Researcher: This site on a bacterial RES domain-containing protein asks a binder to cover a hydrophobic loop while also satisfying nearby acidic side chains. Our binder is a nanobody, numbered sequentially rather than by an antibody scheme.

Target: MKIHTTNYQNTFIEVAEDCPVSVSQIPPAKKIETAAEIQYNLIKNNPYLFTSDEIIFETFALKNNLTDAEKPDERNKFFSKGQPCLRSSALSKRYGFGIHHDQNSKIALVPVESDDYKELCEDASVKKVKAMRSKKII

Starting nanobody: QVQLVESGGGMVQPGGSLRLSCAASGFTFSTYYMSWVRRAPGKGPEWVSTINKDGSEINYADSVKGRFTISRDNAKNTLYLQMNSLKPEDTALYYCAAFSVKDSPPHWGQGTQVTVSS

A model of the two together, with the target as the first chain:
Amino acid sequence: MKIHTTNYQNTFIEVAEDCPVSVSQIPPAKKIETAAEIQYNLIKNNPYLFTSDEIIFETFALKNNLTDAEKPDERNKFFSKGQPCLRSSALSKRYGFGIHHDQNSKIALVPVESDDYKELCEDASVKKVKAMRSKKII
Amino acid sequence: QVQLVESGGGMVQPGGSLRLSCAASGFTFSTYYMSWVRRAPGKGPEWVSTINKDGSEINYADSVKGRFTISRDNAKNTLYLQMNSLKPEDTALYYCAAFSVKDSPPHWGQGTQVTVSS
């Protein structure tokens, strides 16, 4: 059985080419938490503590009300299929957060307007990829 | 060499207080975000609190809000966690962590044990 991953190493996800903001914005609070809201809260307060896979699975677990006892089997099932990576997250597509994956695949949010964002973009030792566009190119 | 050394843990009764310290050396402390993270027996790491470079932005886990206070003294290269109204659920090994985009992965201390029991 193939086990998939969304993790990157030493890679900076830049905001999408069509990201609508030049200053990062906190995802709006909704009555039913969106994936972006969950991911923002998990990553913002835990820089470089978790990998992409851990964040994406925890988001799925929260939205599906998984118990701690259910999580090990559900995680194996979840990653038996390919999953969208954080290039698909609204955090980098719409809300103006770059996502830095360190050498151990641990992640942090980096506001597009920050000096840290510019520094990562200019660091030749860090691989860069852009978040997915929200709209197709016309 | 980069070092983070936690101290101030110990045994305390429920409702008691402890103050943890994390002494930093070997890097420019004032350019790093700092966090407290704890690990209870049989559990994975649980984030407690984060403080930005100059102390102007502070966040807490919901489980500790109103009871714990994070602070830093950049002149002394020291991070603090004041823990009040301690509960048995707060029993854990408490680590400090230092991180920046320039210096990845994060630096971790060895941890200091906090035990809350009657």
């Amino acid at each position: 059985m193939k086990i998939h991953t969304t993790n990157y190493q030493n890679t900076f996800i830049e905001v999408a080419e069509d990201c609508p903001v030049s200053v990062s914005q906190i995802p709006p609070a909704k009555k039913i938490e969106t994936a972006a809201e969950i991911q923002y809260n998990l990553i913002k307060n835990n820089p470089y503590l978790f990998t992409s896979d851990e964040i994406i699975f925890e988001t799925f677990a929260l939205k599906n009300n998984l118990t701690d006892a259910e999580k090990p089997d559900e995680r194996n099932k979840f990653f038996s299929k390919g999953q969208p990576c954080l290039r698909s997250s609204a955090l980098s597509k719409r809300y103006g957060f770059g996502i830095h994956h360190d050498q151990n695949s641990k992640i942090a949010l980096v506001p597009v307007e920050s000096d840290d964002y510019k520094e990562l973009c200019e660091d030749a030792s860090v691989k860069k990829v852009k978040a997915m566009r929200s709209k197709k190119i016309i | 060499q980069v070092q983070l050394v936690e101290s101030g843990g110990g045994m305390v009764q429920p409702g008691g207080s402890l103050r943890l310290s994390c002494a930093a050396s070997g890097f420019t402390f004032s350019t790093y975000y700092m966090s407290w993270v704890r690990r209870a027996p049989g559990k994975g790491p649980e984030w407690v609190s984060t403080i930005n470079k100059d102390g102007s932005e502070i966040n807490y886990a919901d489980s500790v809000k109103g009871r714990f206070t994070i602070s830093r003294d950049n002149a002394k290269n020291t991070l603090y966690l004041q823990m009040n109204s301690l509960k048995p659920e707060d029993t854990a090994l408490y680590y400090c962590a230092a991180f920046s985009v320039k210096d990845s992965p994060p630096h971790w201390g060895q941890g200091t044990q906090v035990t809350v029991s009657s």

Modeller: Every structure and binding effect here is computed rather than measured. The nanobody's framework and CDR3 cover the target loop from N45 to L49, while binder K53, E57 and K102 form salt bridges with target D116, K44 and E119, respectively.

Researcher: In CDR3, V101 rests against target D116 and L120, and S104 hydrogen-bonds to target D102. Could V101→I/S104→D weaken the interaction?

Modeller: Yes, it is predicted to weaken it. No reliable pose emerges, but the new aspartate may repel target D102.

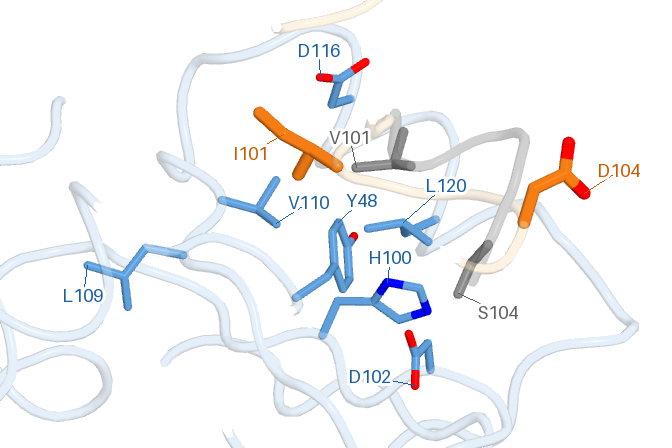
V101→I/S104→D overlaid on the parent pose near target D102, D116 and L120, with old side chains gray, new ones orange and target residues blue. Only one of the repeated predictions is pictured each time, with dashes for its possible hydrogen bonds; the discussion ignores those that don't recur across predictions.

Researcher: CDR3's S100 grazes target Y48, and P106 lies against it. Is S100→T/P106→K likely to harm binding?

Modeller: Yes, harm is expected. The pose is uncertain, though a flexible, charged lysine may be a poor substitute for proline's ring against tyrosine.

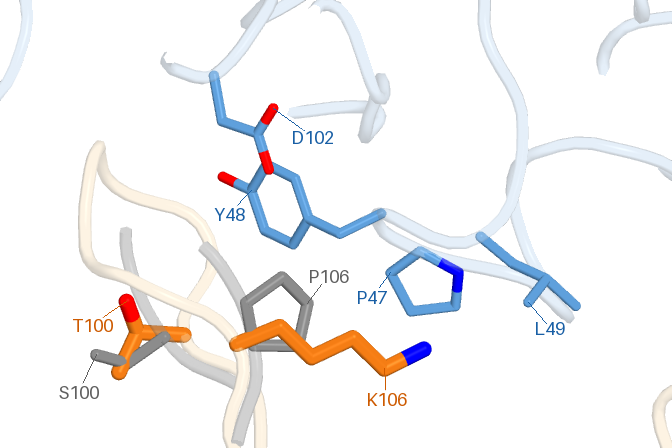
S100→T/P106→K overlaid on the parent pose near target P47, Y48 and L49.

Researcher: CDR2's N59 brushes target K44 and N45. Say whether N59→T/P106→F, again replacing the proline on target Y48, raises binding.

Modeller: It doesn't; predicted binding falls, with no dependable pose. Phenylalanine is hydrophobic too, so proline's compactness or backbone constraint may matter, although N59→T could contribute.

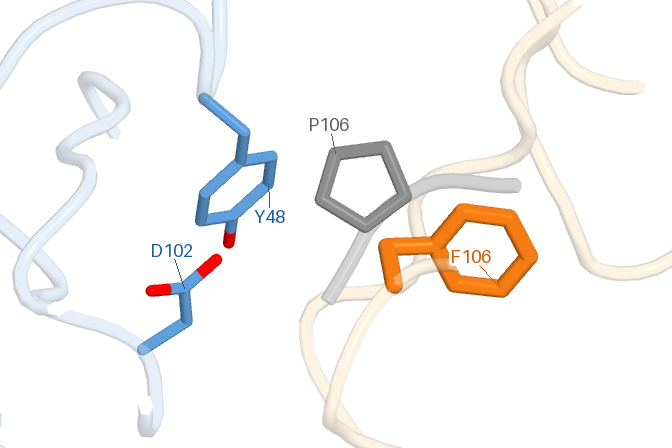
P106→F beside target Y48 and D102.

Researcher: Does S100→T/S104→T, changing the CDR3 serines that touch target Y48 and D102, loosen the binder's hold?

Modeller: No, the modelled hold becomes far firmer, and this becomes the parent sequence. T100 makes no lasting contact, while T104 trades the hydrogen bond for packing against target Y48 and D102, plausibly through its added methyl group. Binder Y33 gains a hydrogen bond to target D116 and P105 meets target D102, though binder K102 loses its bridge to E119.

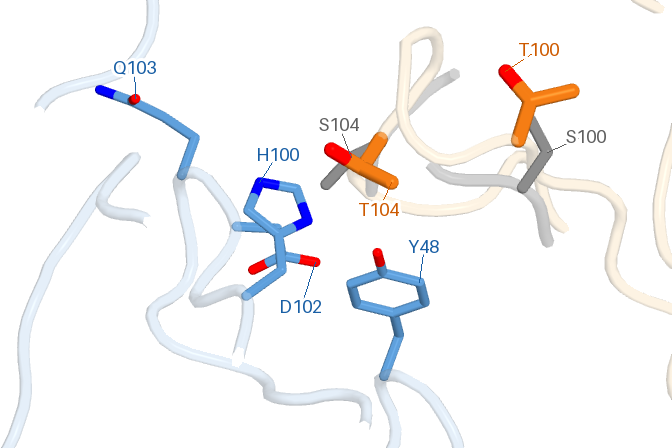
S100→T/S104→T with target Y48, H100 and D102.

Researcher: In CDR3, F99 covers target P47 and Y48, and P105 lies along target D102, Q103 and N104. Does the F99→W/P105→M variant enhance binding?

Modeller: No, it greatly reduces predicted binding. W99 keeps both partners, but M105 only skims target N104. Despite added polar contacts, binder V37, W47 and P106 lose packing on the hydrophobic loop, suggesting that the larger side chains disturb the fit.

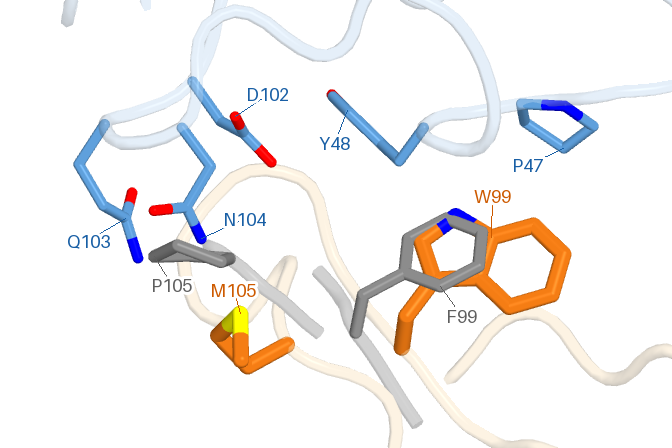
F99→W/P105→M with target P47, Y48, D102, Q103 and N104.

Researcher: Binder F99 and P106 both contact target Y48. Is F99→Y/P106→V bad news for binding?

Modeller: Yes, very bad news in the prediction, with no trustworthy pose. Burying a hydroxyl or freeing the proline's backbone could each be costly.

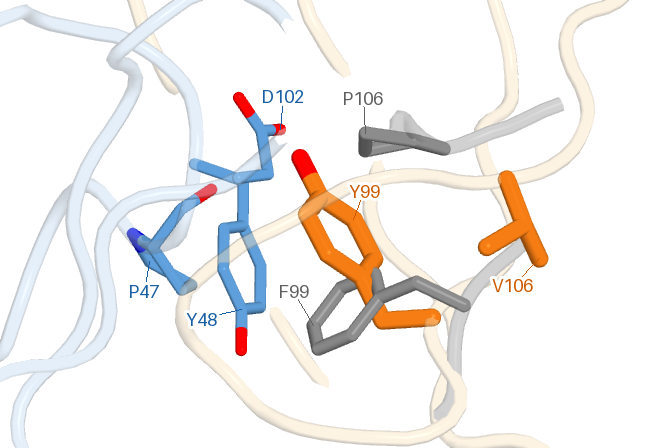
F99→Y/P106→V overlaid on the parent pose near target P47 and Y48.

Researcher: CDR2's S56 has no stable target contact, while V101 sits on target D116 and L120. Could S56→D/V101→I weaken the interaction?

Modeller: Yes, it is expected to weaken it sharply. I101 keeps those partners and adds target E119, but binder V37 leaves target L49 and P105 leaves target D102. Extra bulk may displace CDR3, or extra negative charge may suit this acidic site poorly.

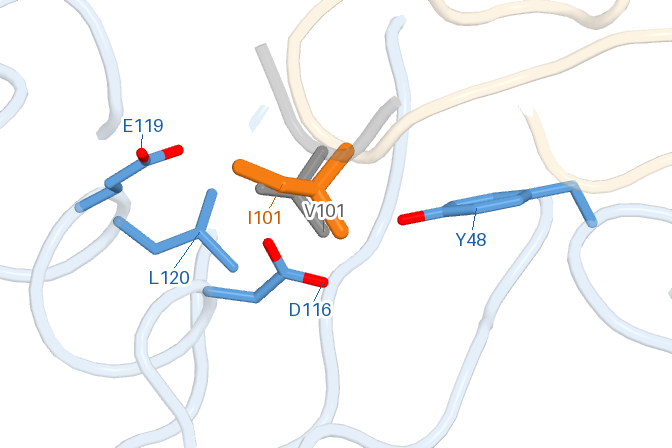
V101→I with target D116, E119 and L120.

Researcher: Binder N59 grazes target K44, and T100 has no steady partner. Say whether N59→D/T100→S raises binding.

Modeller: It doesn't; computed binding is about level, so the parent sequence stays. D59 still grazes K44, and S100 brushes target Y48. The pose shifts, exchanging polar contacts and shedding some framework packing. This hints that T104 mattered more than T100 earlier, though N59→D clouds the comparison.

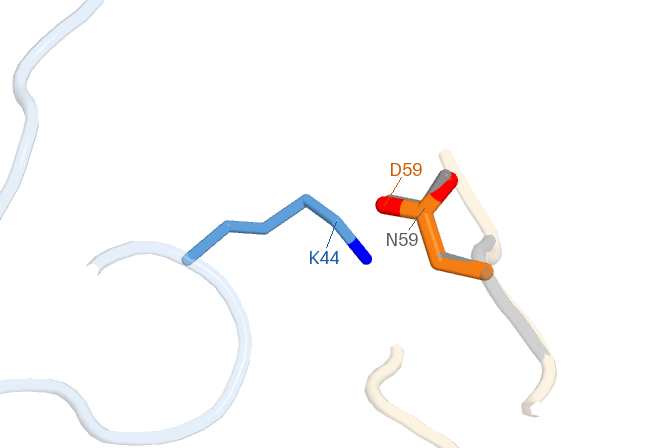
N59→D near target K44, with the parent binder overlaid on the new pose.

Researcher: CDR1's Y33 hydrogen-bonds to target D116, and CDR2's E57 pairs with target K44. Does Y33→G/E57→N reduce the hold?

Modeller: Yes, the predicted hold is much reduced. G33 makes no steady contact, N57 hardly reaches K44, and binder P105 loses target D102. Removing two polar links probably outweighs binder K102's regained bridge to E119.

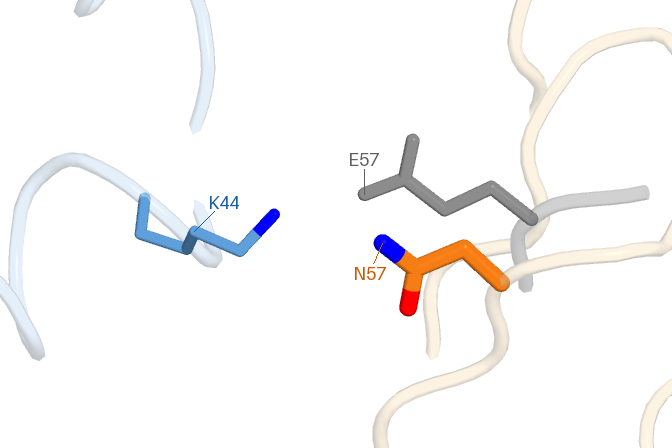
E57→N beside target K44.

Researcher: CDR2's T50 skims target P47, while CDR3's K102 leans on target E119 and bridges to D123. Does the T50→L/K102→R variant enhance binding?

Modeller: Yes, it enhances predicted binding and becomes the parent sequence. L50 packs against P47, and R102 forms a salt bridge with E119 instead of D123. Leucine plausibly suits the nonpolar proline ring, and arginine the carboxylate, but their contributions aren't separated.

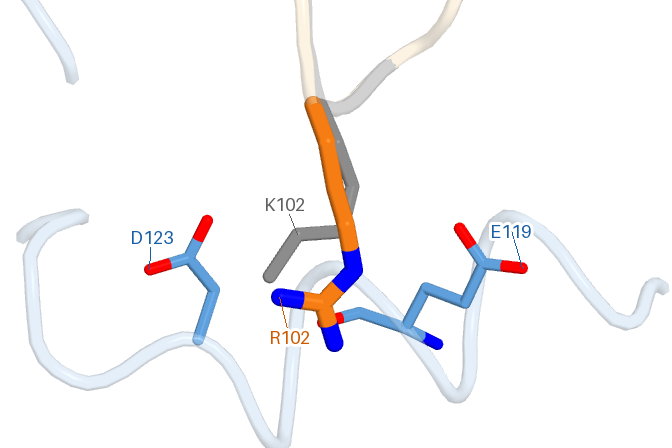
K102→R with target E119 and D123.

Researcher: Binder T104 now rests on target Y48 and H100, with V101 still on target D116 and L120. Is V101→L/T104→V bad news?

Modeller: Yes, a large loss is predicted, without a reliable pose. Leucine may crowd its neighbours, while valine keeps threonine's shape but lacks a potentially useful hydroxyl.

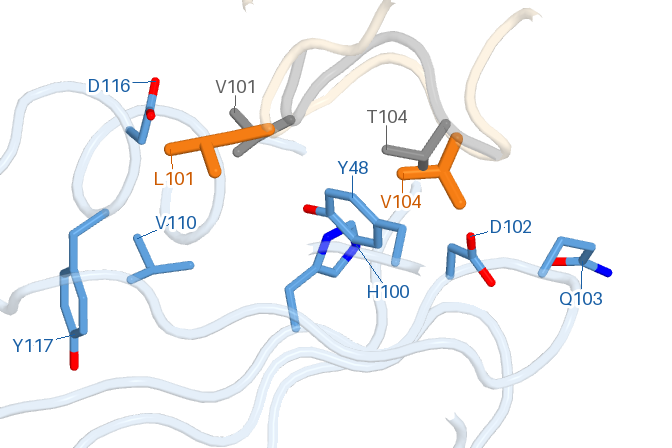
V101→L/T104→V overlaid on the parent pose near target Y48, H100 and D116.

Researcher: Could reverting with L50→T/T104→S, where the binder touches target P47, Y48 and H100, weaken the interaction?

Modeller: Yes, it is expected to weaken it greatly. The pose is unresolved, but both mutations remove nonpolar surface that presumably helps cover the target loop.

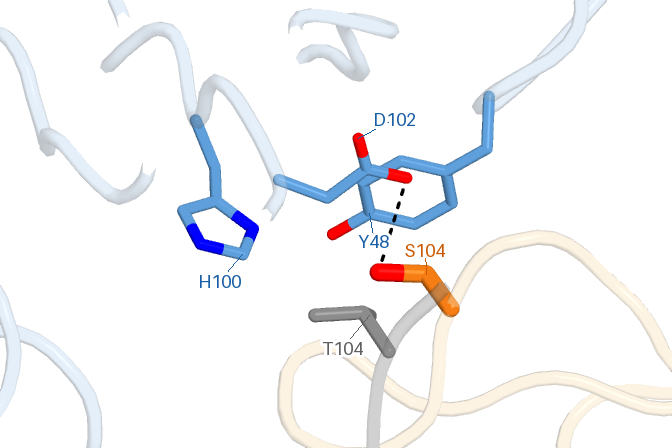
T104→S with target Y48, H100 and D102.

Researcher: Binder Y33 bonds to target D116, and P106 sits against target Y48. Is Y33→E/P106→A likely to be harmful?

Modeller: Yes, severely, by the prediction. There is no dependable pose to inspect, but glutamate could repel D116, and alanine offers less surface and rigidity than proline.

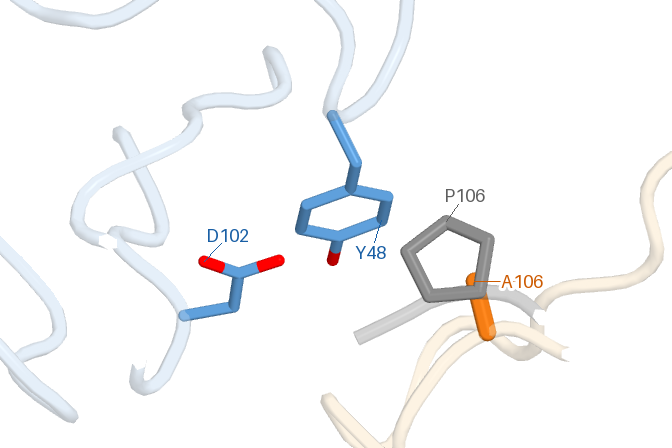
P106→A overlaid on the parent pose near target Y48 and D102.

Researcher: Say whether V101→I/T104→N raises binding, replacing the valine on target D116 and L120 and the threonine on target Y48 and H100.

Modeller: It doesn't; computed binding drops steeply, and the pose is uncertain. Asparagine lacks threonine's methyl group, and isoleucine may be too large. Every variant enlarging V101 fares worse, though always with a second mutation.

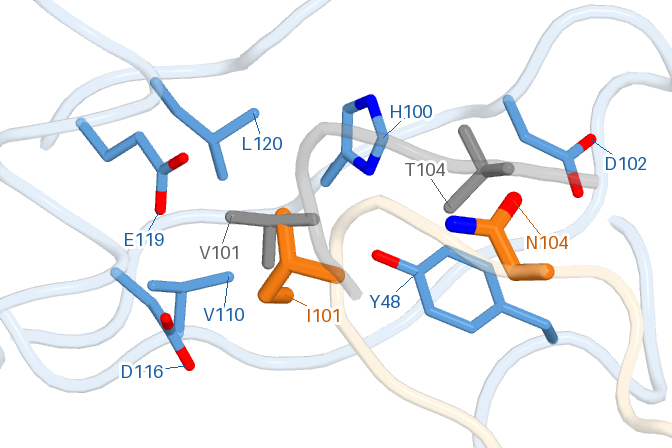
V101→I/T104→N with target Y48, H100, D116 and L120.

Researcher: Binder R102 pairs with target E119, and P105 lines target D102, Q103 and N104. Does R102→K/P105→N loosen the hold?

Modeller: Yes, the modelled hold is far weaker. K102 bridges to target E119 and D123, N105 hydrogen-bonds to target N104, and other contacts appear. However, binder P106 loses target Y48 and W108 loses target L49. The gains apparently cannot replace that packing or proline's shaping of CDR3.

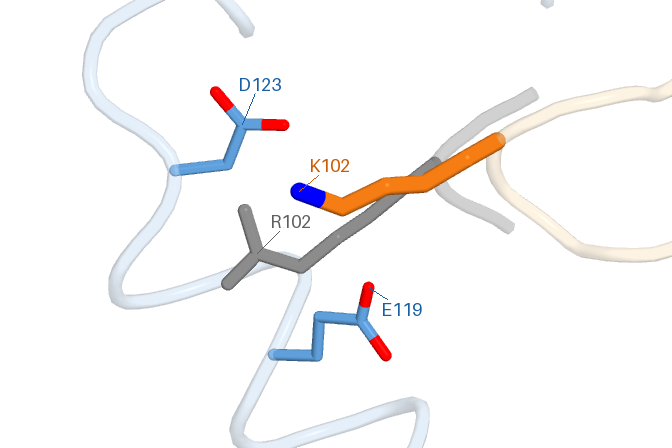
R102→K with target E119 and D123.

Researcher: Which design comes out best overall?

Modeller: The one carrying T50→L/S100→T/K102→R/S104→T. It is predicted to bind far better than the starting nanobody, with moderate confidence in its interface.

Final nanobody: QVQLVESGGGMVQPGGSLRLSCAASGFTFSTYYMSWVRRAPGKGPEWVSLINKDGSEINYADSVKGRFTISRDNAKNTLYLQMNSLKPEDTALYYCAAFTVRDTPPHWGQGTQVTVSS

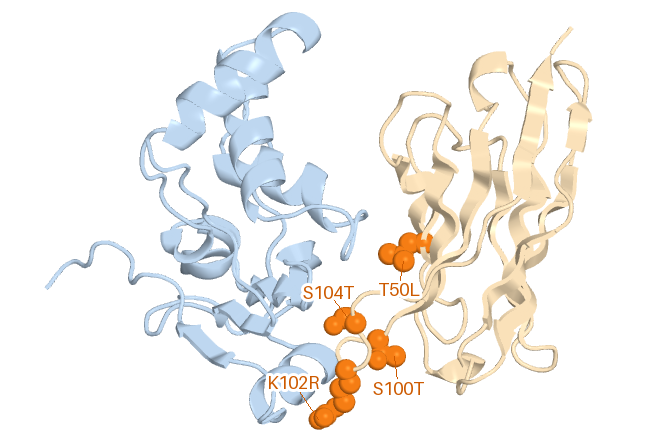
The final complex, with the target pale blue, the binder pale orange and side chains that differ from the start as orange spheres.

Researcher: What does this target want from a binder?

Modeller: The predictions favor close nonpolar cover of its loop: binder L50 and F99 on target P47, F99 and P106 on target Y48, and framework W47 and W108 on target N45, N46 and L49. They favor compact CDR3 residues, with threonine at 104, prolines at 105 and 106, and valine at 101. Toward the acidic helix, they favor hydrogen-bonding Y33 at target D116 and positively charged R102 at target E119.

They argue against enlarging binder positions 99 or 101, replacing either proline, putting acids at 33 or 104, or trading loop packing for salt bridges. Because the mutations come in pairs, each single-position preference remains an inference.